# Reading a nanobody interface against a Deferribacter protein

The target is a DUF3783 domain-containing protein from Deferribacter, possibly just one domain of it.

Target sequence: MSGKKVLACGLDGEQKDLLMDLCSQKGFDYIFAYRNQDDLLIKDILNGAGNFEKGDIHSEVLIMFAGAEQNEIIDFIESYKKVDLPKPLFCMVTEHNLNWSLKELLDHLVKEREEVKRYMQNRNNNK

The binder is a nanobody whose starting sequence is: DVQLQASGGGSVQAGGSLRLSCVASQNILDFISMGWYRQVPGSQRERVALINNNGAEYAGSVEGRFTISRDNAKNSIYLQMNNLKPEDSAVYYCRAVDRRIYWGQGTQVTVSS

The target site includes helical residues E14, D17, L18, D21, L22, S24, Q25, K26 and K82, and loop residues G27, V83 and D84. Numbering is sequential along each chain and follows no antibody scheme. All structures and binding effects here are computed, not measured. Each design is compared with the baseline, the best design so far.

## 1. S33A and I101F

What follows from S33A in CDR1 together with I101F in CDR3?

Prediction: Expected affinity drops sharply, and the baseline stays. Binder S33 hydrogen-bonds to target D21, and binder I101 rests against target E14. Alanine lacks the hydroxyl and phenylalanine adds bulk, so either could be responsible. No reliable pose emerges.

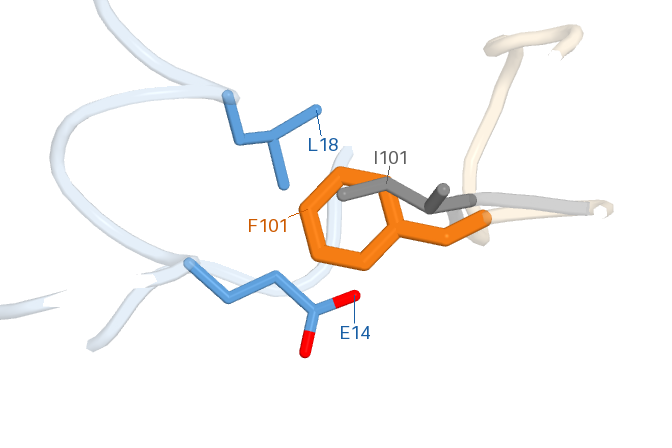
I101F is overlaid on the baseline pose near target E14 and L18, with the old side chain gray, the new one orange and target residues blue. Only one of the repeated predictions is pictured each time, with dashes for its possible hydrogen bonds; a bond that most other predictions lack is treated as absent in the text.

## 2. I101L

How does I101L fare alone?

Prediction: Predicted affinity decreases, so isoleucine stays. Leucine is equally large but branches farther from the backbone, which may disturb the fit against target E14 in this background. Its placement is uncertain.

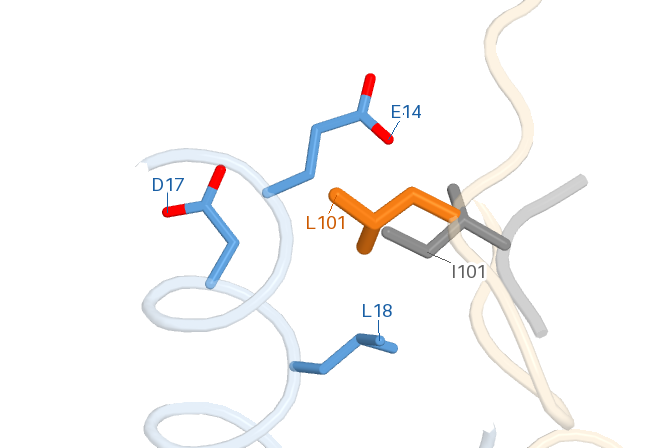
I101L is shown with target E14, D17 and L18.

## 3. L50E

What does L50E in CDR2 do?

Prediction: It is expected to reduce affinity greatly and is dropped. Binder L50 only grazes target D21 and S24. A carboxylate so close to D21 could be repelled, though there is no dependable pose to confirm this.

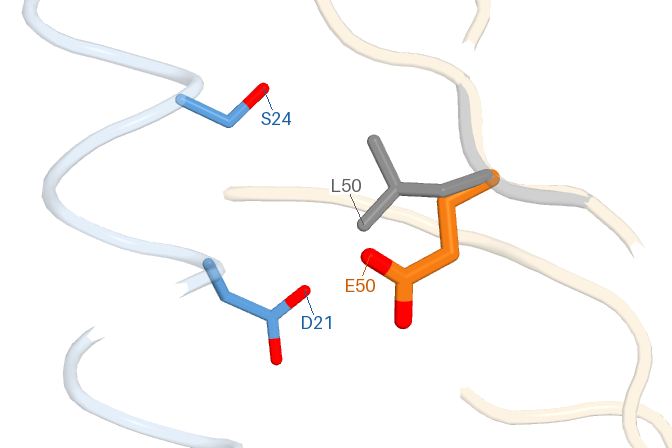
L50E is overlaid on the baseline pose with target D21 and S24.

## 4. S33N and R99N

What happens with S33N in CDR1 and R99N in CDR3?

Prediction: Predicted affinity decreases steeply, and neither is kept. Binder R99 forms a salt bridge with target D84 and hydrogen-bonds to the backbones of K82 and D84. Asparagine there removes the charge, while at 33 it may crowd target D21. The pose is unresolved, and the effects cannot be separated.

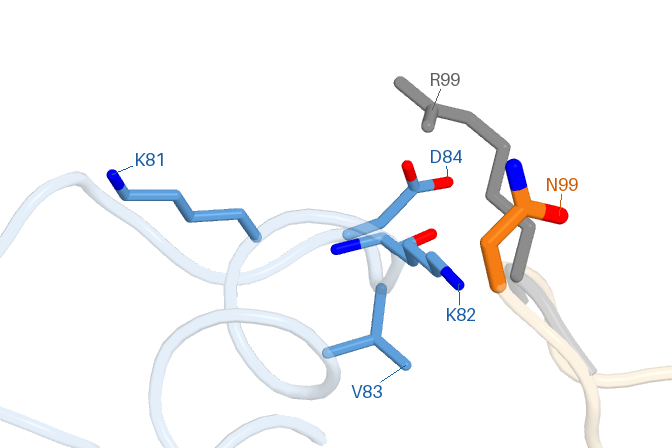
R99N is overlaid on the baseline pose with target K81, K82, V83 and D84.

## 5. I32G

How does I32G in CDR1 affect binding?

Prediction: A large loss of affinity is expected, so the baseline holds. Binder I32 lies against target D21 and Q25. Glycine probably forfeits that packing and loosens the loop, and the complex cannot be modelled with confidence.

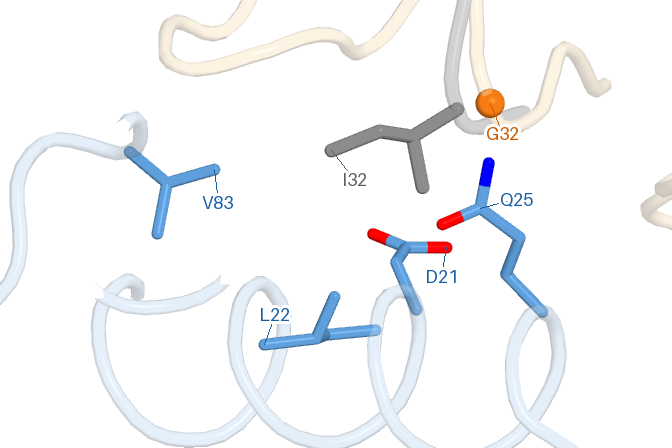
I32G is overlaid on the baseline pose with target D21, L22, Q25 and V83.

## 6. D98E

What comes of D98E in CDR3?

Prediction: Predicted affinity increases, and this design becomes the baseline. Both acids merely brush target V83, but binder I101 now also packs against target L18. The benefit may therefore be indirect, through the way CDR3 settles.

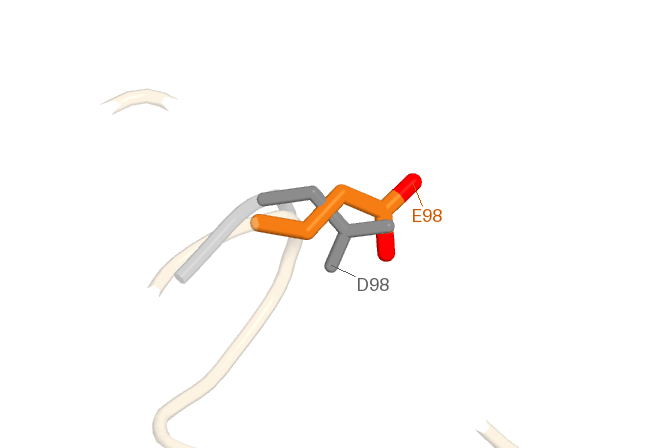
D98E is shown with no target residue close enough to draw.

## 7. S33A

What does S33A in CDR1 do by itself?

Prediction: It is expected to reduce affinity sharply, so serine stays. Alanine cannot make the hydrogen bond to target D21, and no trustworthy pose results. The hydroxyl appears important, and its loss could suffice to explain design 1.

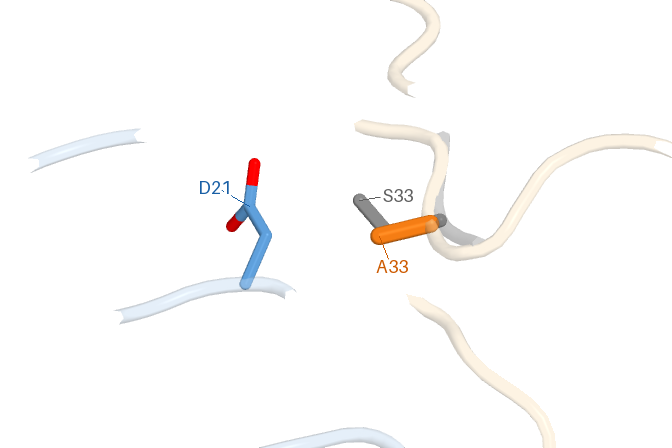
S33A is overlaid on the baseline pose with target D21.

## 8. V97L

How does the interface respond to V97L in CDR3?

Prediction: Predicted affinity decreases greatly, and the substitution is set aside. Binder V97 sits against target D21. Leucine's placement is uncertain, but the longer side chain plausibly crowds this spot.

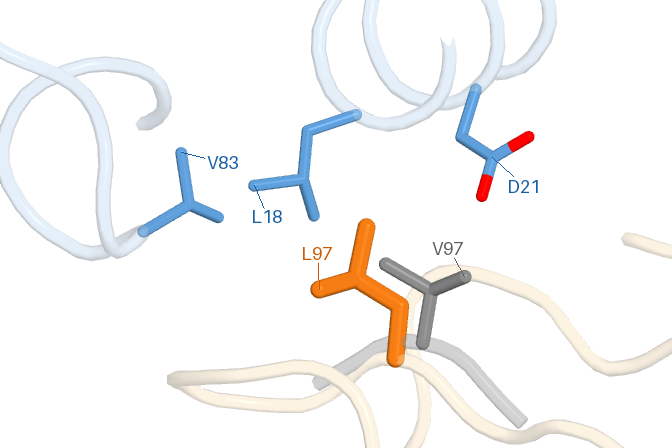
V97L is shown with target L18, D21 and V83.

## 9. N52D and R99Y

What results from N52D in CDR2 with R99Y in CDR3?

Prediction: The pair is expected to reduce affinity substantially and is dropped. Binder N52 hydrogen-bonds to target S24, while binder R99 lies against target V83 and pairs backbones with D84. Both substitutions make the binder less positive toward an acidic site, a possible cause. The pose is unreliable, and neither can be singled out.

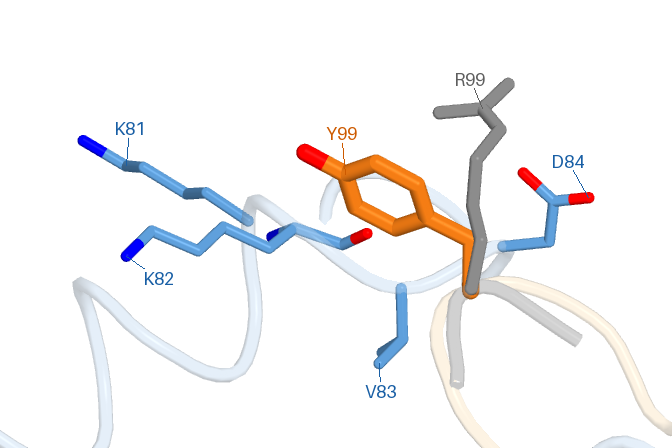
R99Y is overlaid on the baseline pose with target K81, K82, V83 and D84.

## 10. E98Y and R99K

How do E98Y and R99K in CDR3 fare together?

Prediction: Predicted affinity is essentially unchanged, so the baseline stays. Binder Y98, like glutamate, only skims target V83. Binder K99 loses arginine's packing on V83 but retains the backbone hydrogen bond to target D84. That bond and the conserved charge may explain the tolerance.

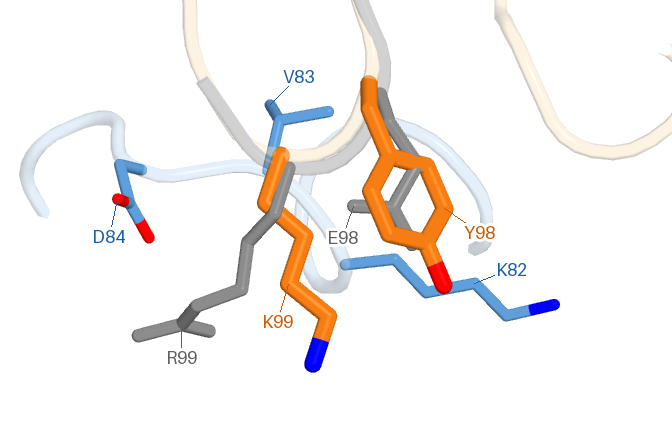
R99K and E98Y are shown with target K82, V83 and D84.

## 11. V97A

What is the effect of V97A in CDR3?

Prediction: It is expected to enhance affinity and joins E98 in the baseline. Alanine still packs against target D21. Together with the leucine result, this suggests a tight space where a smaller side chain fits more comfortably.

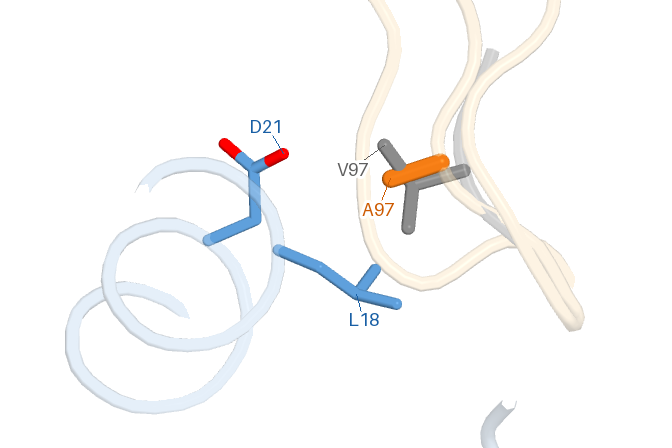
V97A is shown with target L18 and D21.

## 12. N52S

What does N52S in CDR2 change?

Prediction: Expected affinity holds about level, and asparagine stays. Serine trades the hydrogen bond to target S24 for packing on Q25. Binder N54 swaps its bond to the Q25 backbone for packing, and binder S33 gains packing on target D21. These changes seem to cancel.

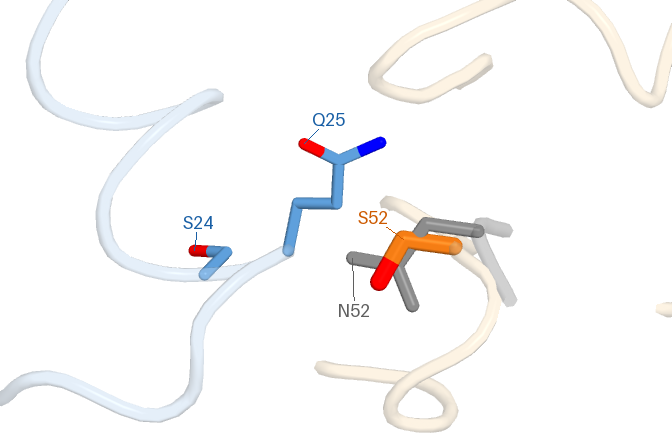
N52S is shown with target S24 and Q25.

## 13. E98A and I101L

What happens when E98A and I101L are combined in CDR3?

Prediction: Predicted affinity increases, and both enter the baseline. Position 98 remains peripheral to target L18 and V83. Binder L101 keeps isoleucine's packing on target E14 and L18 but loses D17, while framework W103 gains a hydrogen bond to target E14. Since I101L alone lowered predicted affinity in design 2, leucine's value may depend on its neighbours, or removing the acid may supply the gain.

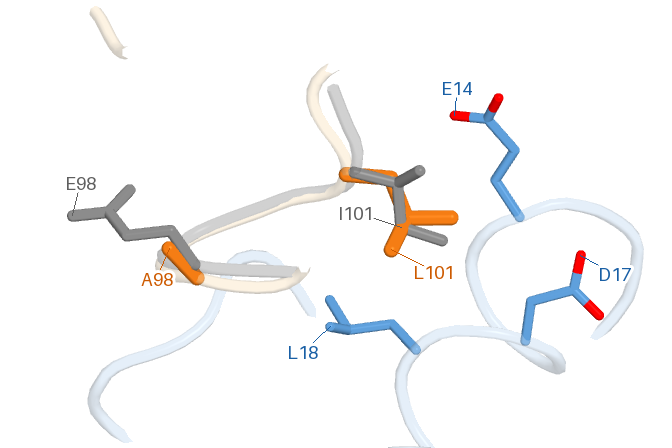
I101L and E98A are shown with target E14, D17 and L18.

## 14. N52S

How does N52S fare on this baseline?

Prediction: Predicted affinity hardly moves, and the baseline stands. Binder N52 now only grazes target S24 and Q25. With serine, binder residues 52 and 54 pack against Q25, and the backbone of binder I32 hydrogen-bonds to it. The bonds from binder N54 to the Q25 backbone and from W103 to target E14 disappear, apparently offsetting those gains.

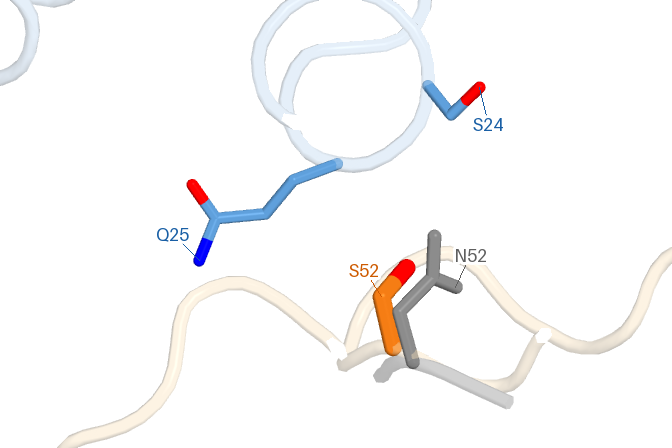
N52S is shown with target S24 and Q25.

## 15. I32S and E57L

What follows from I32S in CDR1 with E57L in CDR2?

Prediction: A steep fall in affinity is expected, and neither is kept. Binder I32 covers target D21, L22 and Q25, whereas binder E57 scarcely reaches target S24. Lost hydrophobic packing at 32 would echo design 5, but the pose is uncertain and E57L may contribute.

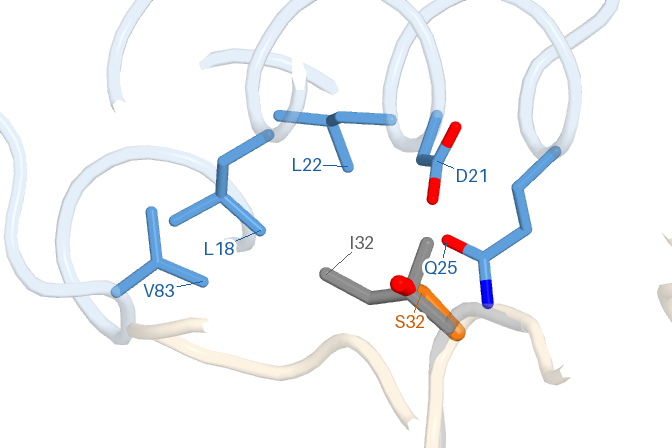
I32S is overlaid on the baseline pose with target L18, D21, L22, Q25 and V83.

## 16. F31L

How does F31L in CDR1 compare?

Prediction: It is expected to leave affinity much the same, so phenylalanine stays. Either side chain makes only glancing contact with target Q25, which suggests the ring contributes little.

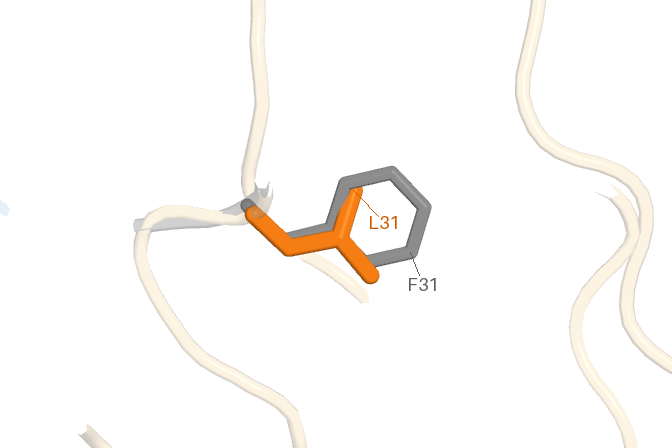
F31L is shown with no target residue close enough to draw.

## 17. L101V

What does L101V in CDR3 do?

Prediction: Predicted affinity decreases sharply, and leucine is retained. Valine still packs against target L18 but loses E14. It is probably too short to span both, as leucine and isoleucine can.

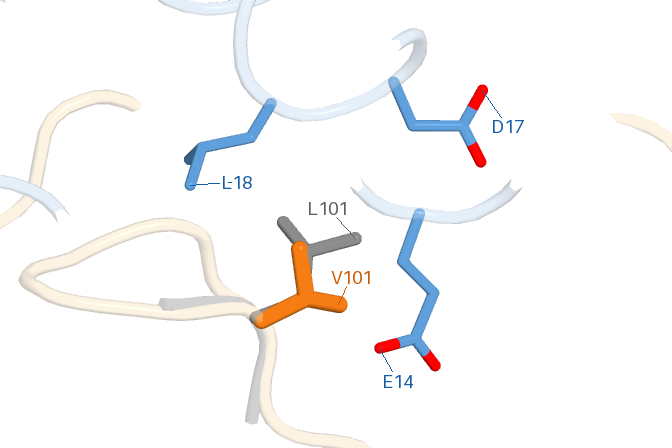
L101V is shown with target E14, D17 and L18.

## What the predictions favor

Design 13 is the best overall, differing from the start by V97A, D98A and I101L. Its predicted affinity is far higher, and its interface is modelled with confidence.

Final sequence: DVQLQASGGGSVQAGGSLRLSCVASQNILDFISMGWYRQVPGSQRERVALINNNGAEYAGSVEGRFTISRDNAKNSIYLQMNNLKPEDSAVYYCRAAARRLYWGQGTQVTVSS

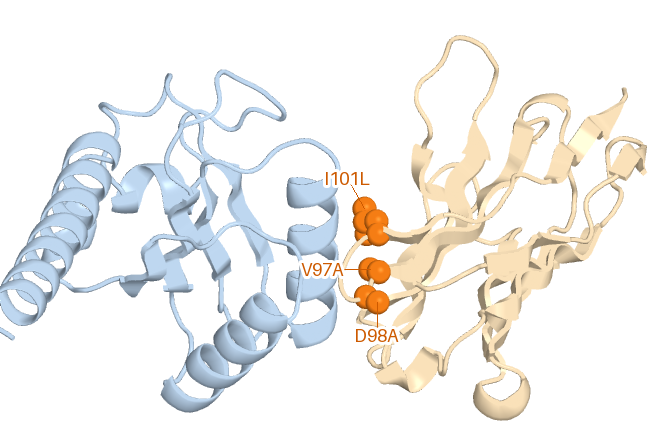
The final complex shows the target in pale blue and the binder in pale orange, with side chains that differ from the start as orange spheres.

The predictions favor surrounding target D21 with complementary binder residues: salt bridges from R47 and R95, a hydroxyl at 33, and a small alanine at 97. Neither arginine is varied, so their importance is inferred from contacts. Binder I32 supplies hydrophobic packing across target D21, L22 and Q25, while binder N54 hydrogen-bonds to the backbones of target S24 and Q25.

In CDR3, the predictions favor leucine at 101, alongside A97 and A98, spanning target E14 and L18, with binder W103 hydrogen-bonding to E14. A basic residue at 99 appears to suit target D84, although its neutral replacements are tested only in pairs. Binder positions 31, 52 and 98 allow some variation. The changes to avoid are shrinking 32 or 101, removing the hydroxyl at 33, enlarging 97, and placing an acid at 50, close to target D21.